The target is a DUF4352 domain-containing protein from Bacteroidota.

Target sequence: MVPAAQGYVKISRDDNKNYAIQIEIKNLAESTRLHPPKAAYVVWMETTDNGTKNLGNLKSSSGFFTSGLTGTLEAVTPFKPKRVFITAEDRSNINYPGTQAVLSTKTF

Starting nanobody, numbered sequentially along the chain: EVQLVESGGGQVETGGSLRLSCQASGSNFDKYVMAWFRQRPGKEREFVATINGNGGITTYGSSVKGRFTISRDNAKSTVYLQMNSLKPEDTAVYYCYALRKSKKSWGQGTQVTVSS

Modelled complex:
């Protein structure tokens, strides 16, 4: 469990049902400082009809006035997002999420 | 702002292959999500494939998965679409697309024609 992380997911769509997804999460611990330590934060998207998709890793940077990291990701997808969630993982290009959840949205 | 120029389109027979290229101008190419879209005759523009900035994550539209491969060369600021096992329904104008900081950029397109 990664306490104190919080942020937002913005989803925009066009008339052709393509979705742009923007994610920003603040107050992240470095993934190597988790218990157990992890290599990356991976963002996942549950879809209505196409399973769960790896959207990529959060790109981390330090905030100016925060002690934690800010993680960001942008993605484009043809699939309608049902829910977005983030796990901490031992490696990045994986097909299935592990059990160390960081953050999840409600169902859209 | 990034400018995108597609190339590599042309005419090919069913079952053939083509490789499209999209040259990006501007800085920070490795920060962009890149994608290919296409517009078939009489249809709306549709998603084909996307690739994230470091190239590790790709997603394909269901009609092209297994036949098309998106890739990128960040040193050359170029994204590619390898199209194999082409079908007449792949006939379309193919557009390169770039996304960064919620700003979308489109190329002018390249025509692909797959003959029977």
């Amino acid at each position: 469990m990664v306490p104190a992380a919080q942020g937002y997911v913005k989803i925009s769509r066009d008339d052709n049902k393509n979705y742009a997804i923007q994610i920003e999460i603040k107050n992240l611990a470095e993934s190597t400082r988790l218990h157990p330590p992890k290599a990356a934060y991976v963002v996942w998207m549950e879809t209505t009809d196409n399973g769960t998709k790896n959207l990529g890793n959060l790109k981390s940077s330090s905030g100016f006035f925060t002690s934690g990291l800010t993680g960001t990701l942008e993605a484009v997808t043809p699939f309608k997002p049902k829910r977005v969630f983030i796990t901490a993982e031992d490696r990045s290009n994986i097909n299935y999420p592990g059990t160390q959840a960081v953050l999840s949205t409600k169902t859209f | 702002e990034v400018q995108l120029v597609e190339s590599g389109g042309g005419q090919v027979e069913t079952g053939g292959s083509l490789r499209l290229s999209c040259q990006a101008s501007g800085s920070n190419f490795d920060k962009y999500v890149m994608a290919w879209f296409r517009q078939r005759p009489g249809k709306e523009r549709e998603f084909v494939a996307t690739i994230n900035g470091n190239g590790g994550i790709t997603t394909y539209g269901s009609s092209v998965k297994g036949r098309f491969t998106i890739s990128r060369d960040n040193a050359k600021s170029t994204v590619y679409l390898q199209m194999n096992s082409l079908k007449p329904e792949d006939t379309a104008v193919y557009y390169c697309y770039a996304l960064r900081k919620s700003k979308k950029s489109w190329g002018q397109g390249t025509q692909v024609t797959v003959s029977s």

All structures and binding effects here are computed predictions that only experiments could confirm.

The first mutant, Tyr97→Glu in the binder's CDR3, was predicted to destabilize the complex severely. Tyr97 had rested against the target's Val76, and with glutamate no reliable binding pose emerged. A charged group was probably a poor substitute for an aromatic ring beside this nonpolar side chain. The starting design remained the reference, the best design so far.

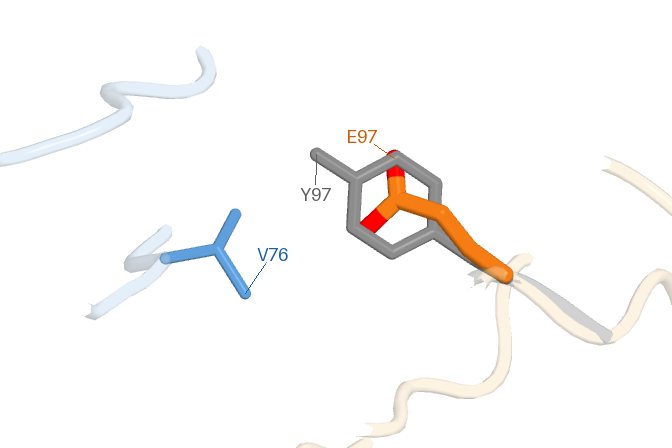
Tyr97→Glu overlaid on the earlier pose near target Val76, with the old side chain gray, the new one orange and target residues blue. Throughout, dashed lines are the polar contacts of just the one model drawn; the discussion ignores those that don't recur across predictions.

Ile57→His in CDR2 was predicted to stabilize the complex. Isoleucine had only packed against the target's Asn54, whereas histidine hydrogen-bonded to that residue's backbone and extended the packing to Leu55 and Gly56. A flat, polar ring seemed well suited to this strand. Elsewhere, binder Asn52 gained a hydrogen bond to the target's Leu55 backbone and binder Asn54 met Lys59, while binder Thr59 lost its packing on Phe79. This mutant became the reference.

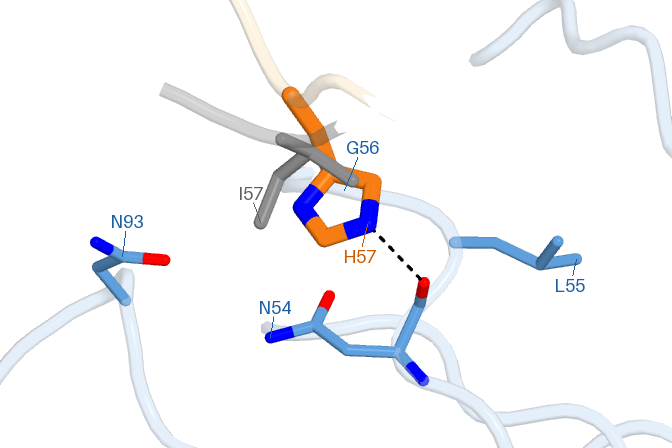
Ile57→His with target Asn54, Leu55, Gly56 and Asn93.

With Ser102→Met in CDR3, the prediction was a more stable complex. Serine's hydrogen bond to the target's Gln22 disappeared, but the bond to Glu74 involving the backbone survived, and methionine spread across Lys10, Ser12, Ala20 and Gln22. The extra buried surface probably outweighed the lost bond. Other contacts shifted too: binder Asn54 gained hydrogen bonds to the target backbone, while binder Glu44 lost a salt bridge to Lys17. Met102 joined His57 in the reference.

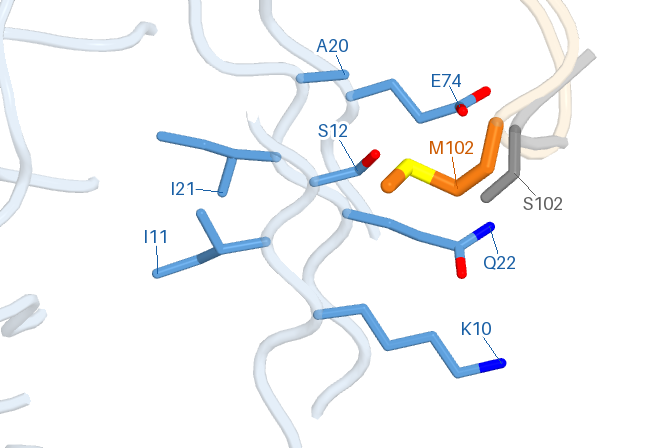
Ser102→Met with target Lys10, Ser12, Ala20, Gln22 and Glu74.

Lys101→Asn left predicted stability essentially unchanged. Both residues made a backbone hydrogen bond with the target's Glu74, suggesting that the side chain mattered little. New packing between binder Leu99 and Glu74 brought no clear benefit, and the reference stayed.

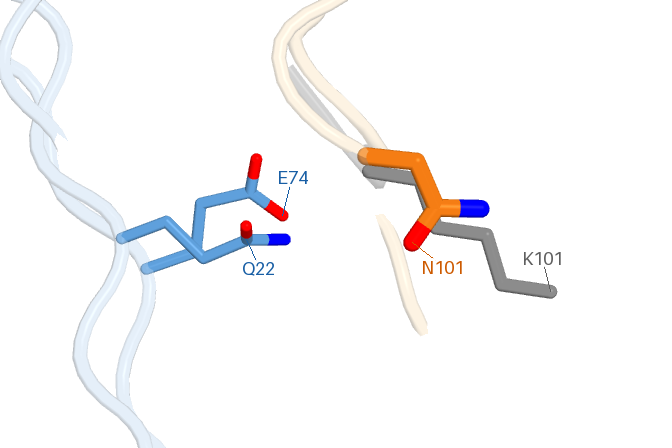
Lys101→Asn with target Gln22 and Glu74.

Asn52→Ile + Thr59→Ile + Leu99→Tyr + Arg100→Glu was predicted to destabilize the complex greatly. In the reference, Asn52 bonded to the target's Leu55 backbone and Leu99 packed against Ala20, while Thr59 and Arg100 only grazed Phe79 and Glu74. The mutant had no dependable pose. A lost hydrogen bond, crowding by tyrosine or repulsion from Glu74 could each have contributed, and all four edits were discarded.

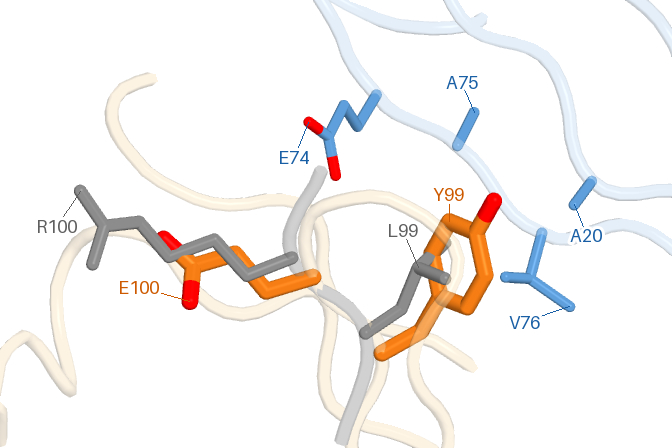
Leu99→Tyr and Arg100→Glu with target Ala20, Glu74, Ala75 and Val76.

For Asn28→Gly + Asn54→Gly + Gly55→Asp + Gly56→Asp, the predicted effect was neutral. Removing the binder's Asn54 side chain cost hydrogen bonds to the target backbone at Asn57 and Thr72, along with packing on Lys59 and Leu73. However, Asp55 took up both bonding and packing at Asn57, and binder Arg100 formed a salt bridge with Glu74. Binder positions 28 and 56 made no lasting contact before or after. Gains and losses may have cancelled, and the reference was kept.

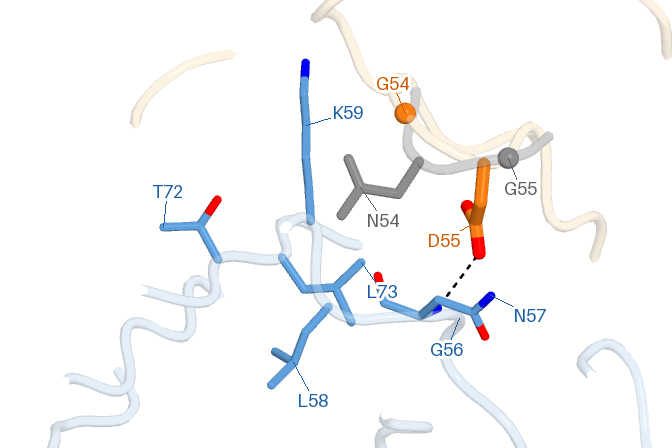
Asn54→Gly and Gly55→Asp with target Asn57, Lys59, Thr72 and Leu73.

Lys101→Glu made no appreciable difference to predicted stability. The backbone hydrogen bond with the target's Glu74 persisted despite the charge reversal, further evidence that this position worked through its main chain. The edit was not retained.

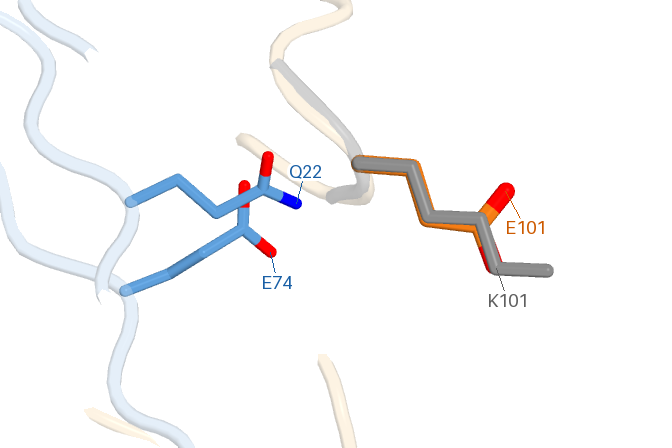
Lys101→Glu with target Gln22 and Glu74.

Thr50→Ile + Asn52→Ser + Leu99→Met + Met102→Asn brought a large predicted destabilization. The original residues had all engaged the target: Thr50 at Val76, Asn52 at Leu55, Leu99 at Ala20 and Met102 across the patch around Gln22. Shorter side chains at 52 and 102 may have fallen short of their partners, but with no trustworthy pose and several simultaneous edits, the cause stayed open. The reference stood.

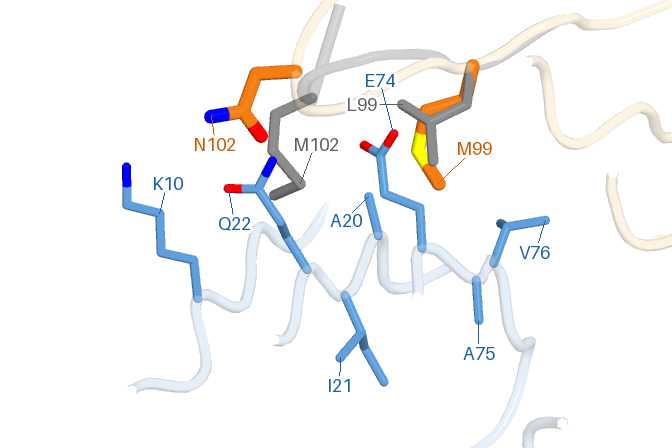
Met102→Asn and Leu99→Met overlaid on the earlier pose, with target Lys10, Ala20, Gln22 and Glu74.

Ala35→Gln, at the end of CDR1, was predicted to destabilize the complex sharply. Alanine had made only glancing contact with the target's Val76, yet the mutant could not be placed convincingly. There was probably no room for a longer, polar side chain, so a sparse contact did not necessarily mean free space. Ala35 was kept.

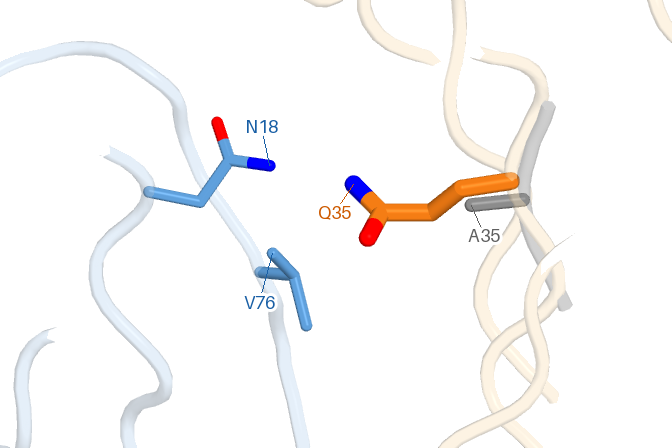
Ala35→Gln with target Asn18 and Val76.

The prediction for Leu99→Glu was a far less stable complex. Leucine had packed against the target's Ala20, and glutamate yielded no credible pose. Burying a carboxylate against a methyl group, near the acidic Glu74, was likely costly. The reference retained Leu99.

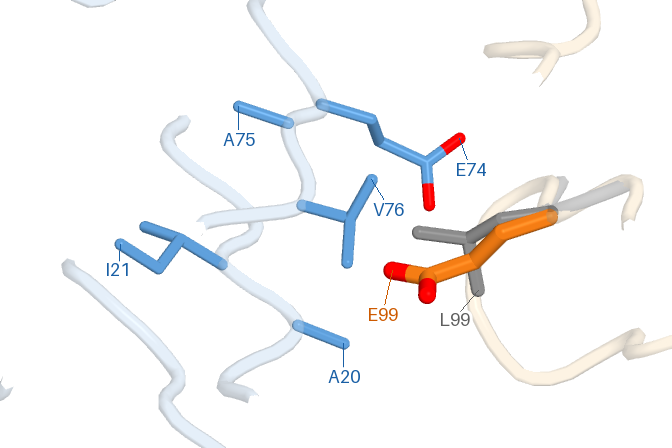
Leu99→Glu overlaid on the earlier pose, with target Ala20, Glu74 and Val76.

Gly53→Ala + Asn54→Tyr + Gly55→Asp + Lys101→Asn was predicted to stabilize the complex. Tyr54 gave up asparagine's hydrogen bonds and lay against the target's Leu58 and Lys59, where a ring could cover nonpolar atoms. Asp55 packed on the target's Asn57 and bonded to its backbone. Ala53 made no persistent contact, Asn101 preserved the bond to Glu74, and binder Leu99 gained packing there. Since Lys101→Asn alone had been neutral, the CDR2 edits were the likelier source of the gain, though none was isolated. All four entered the reference.

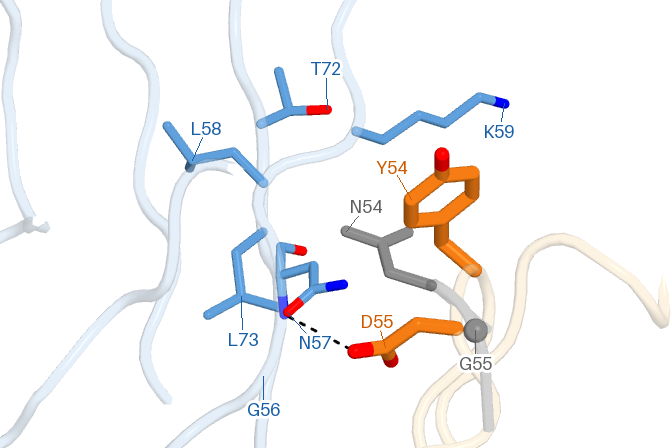
Asn54→Tyr and Gly55→Asp with target Asn57, Leu58 and Lys59.

Val33→Met + Tyr54→Phe + Tyr97→Phe + Asn101→Tyr was predicted to destabilize the complex. Phe54 still met the target's Leu58 and Lys59, Phe97 still met Val76, and Tyr101 kept the backbone bond. In CDR1, Met33 packed on Ala75 and Val76 instead of valine's partner, Glu74, which also lost its contact with binder Leu99. Poorer packing around Glu74 was a plausible cause, although the missing tyrosine hydroxyls could also have mattered. The reference was unchanged.

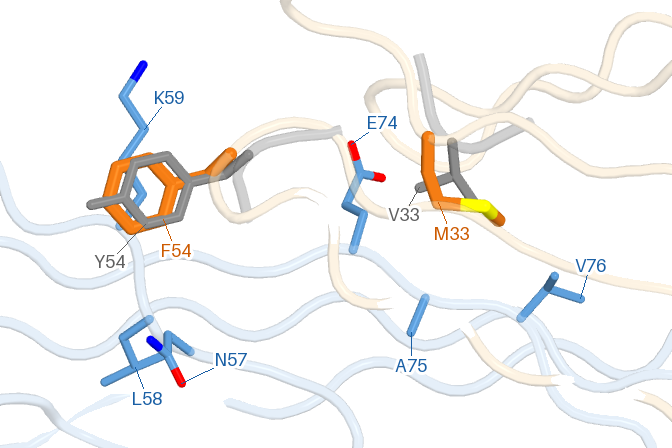
Tyr54→Phe and Val33→Met with target Leu58, Lys59, Glu74, Ala75 and Val76.

A steep loss of stability was predicted for Asn52→Lys + Tyr54→Trp + His57→Leu + Asn101→His. Lys52 packed against the target's Leu55 and Leu73 but lost the hydrogen bond, and Leu57 touched only Leu55, without histidine's bond to the target's Asn54. Trp54 kept only Lys59 as a partner, while His101 maintained the bond to Glu74. CDR2 appeared to have lost its polar hold on the target backbone, and the mutant was dropped.

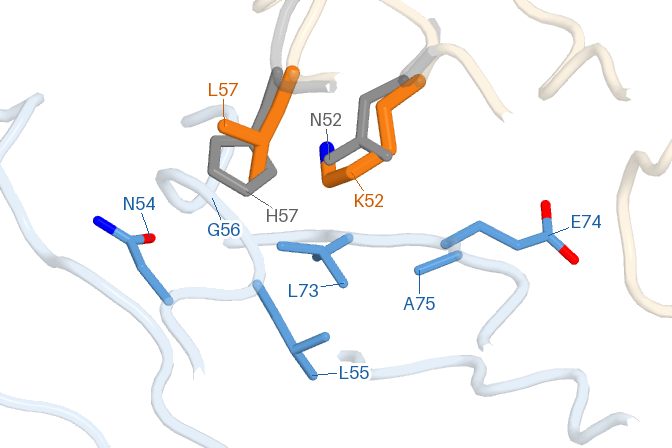
Asn52→Lys and His57→Leu with target Asn54, Leu55, Gly56 and Leu73.

Asn52→Asp was predicted to destabilize the complex. The hydrogen bond to the target's Leu55 backbone vanished, leaving only faint contacts with Leu55, Gly56, Leu73 and Glu74. Binder Asp55 also moved its bond from the backbone of the target's Asn57 to the side chain. Aspartate resembles asparagine in shape but lacks its amide donor, so this single edit suggested that the donor mattered, though the added charge may also have hurt. Asn52 stayed.

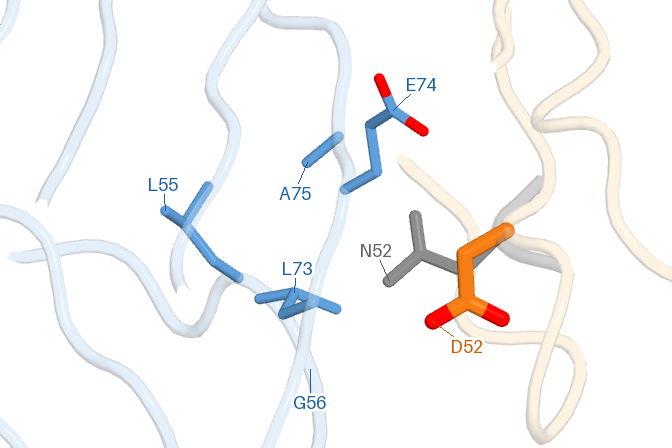
Asn52→Asp with target Leu55, Gly56, Leu73 and Glu74.

Predicted stability held level with Tyr54→Trp. Tryptophan kept the packing on the target's Leu58 and Lys59 and added a hydrogen bond to the Asn57 backbone, while binder His57 bonded to Asn93. The contacts did not explain why these additions brought no gain. The result did suggest that tryptophan was not the main liability in the earlier combination containing it. The reference kept Tyr54.

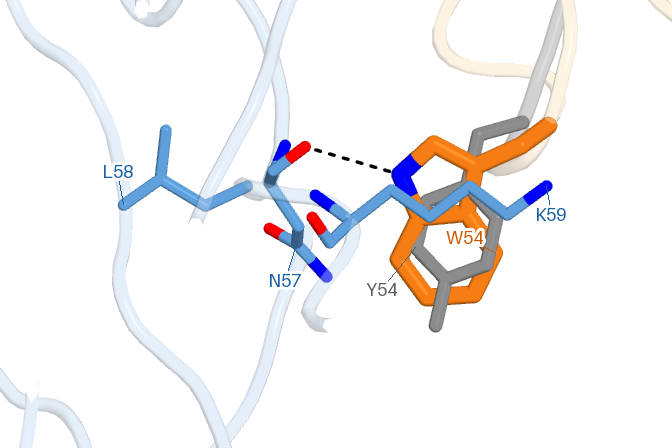
Tyr54→Trp with target Asn57, Leu58 and Lys59.

Asn52→Leu + Arg100→Asn + Asn101→Tyr + Met102→Lys was predicted to destabilize the complex strongly. Leu52 traded the hydrogen bond for packing on the target's Leu73 and Ala75. Lys102 lost methionine's broad packing and its bond to Glu74, and placed a positive charge near the target's Lys10. Asn100 remained marginal, and Tyr101 added packing on Gln22. Binder Tyr97 and Leu99 also lost their contacts with Val76 and Ala20, suggesting a wider loosening of CDR3 that a restored salt bridge from binder Glu44 to Lys17 could not offset. None of these edits was adopted.

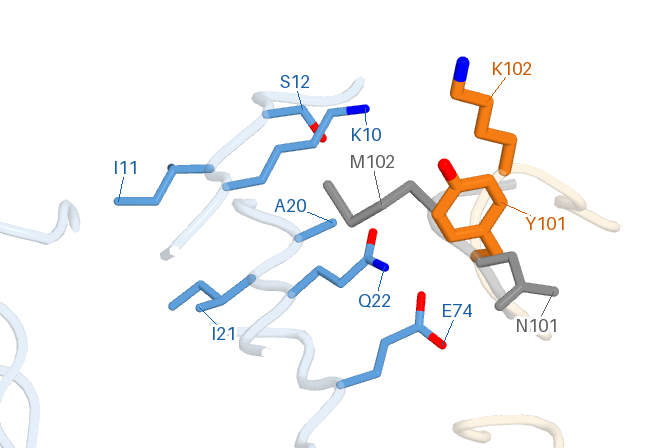
Met102→Lys and Asn101→Tyr with target Lys10, Ala20, Gln22 and Glu74.

The best design overall carried Gly53→Ala + Asn54→Tyr + Gly55→Asp + Ile57→His + Lys101→Asn + Ser102→Met. It was predicted to form a much more stable complex than the starting nanobody, with a confidently modelled interface.

Final sequence: EVQLVESGGGQVETGGSLRLSCQASGSNFDKYVMAWFRQRPGKEREFVATINAYDGHTTYGSSVKGRFTISRDNAKSTVYLQMNSLKPEDTAVYYCYALRNMKKSWGQGTQVTVSS

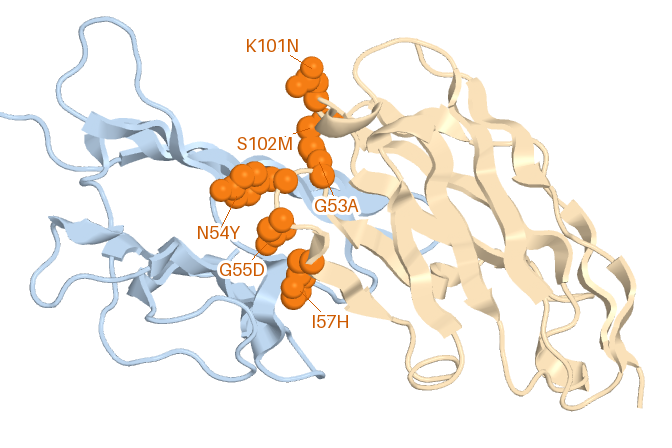
The final complex, with the target pale blue, the binder pale orange and side chains that differ from the start as orange spheres.

Against this target, the predictions favored a CDR2 that combined packing with hydrogen bonds to the target backbone from Asn54 to Asn57. That meant the binder's Asn52 and His57, supported by Asp55 and an aromatic ring at 54 against the target's Leu58 and Lys59. In CDR3, they favored uncharged packing residues: Tyr97 on the target's Val76, Leu99 on Ala20, and Met102 across Lys10, Ile11, Ser12, Ala20 and Gln22. Binder position 101 tolerated lysine, asparagine or glutamate while keeping its backbone bond to Glu74. The binder's Val33, Phe37, Arg45 and Phe47 completed the modelled interface.

The predictions argued against glutamate at binder positions 97 or 99, glutamine in place of the small Ala35, and every tested replacement of Asn52, although only aspartate was tried there alone. On evidence from combined edits, they also discouraged leucine at 57 and asparagine or lysine at 102.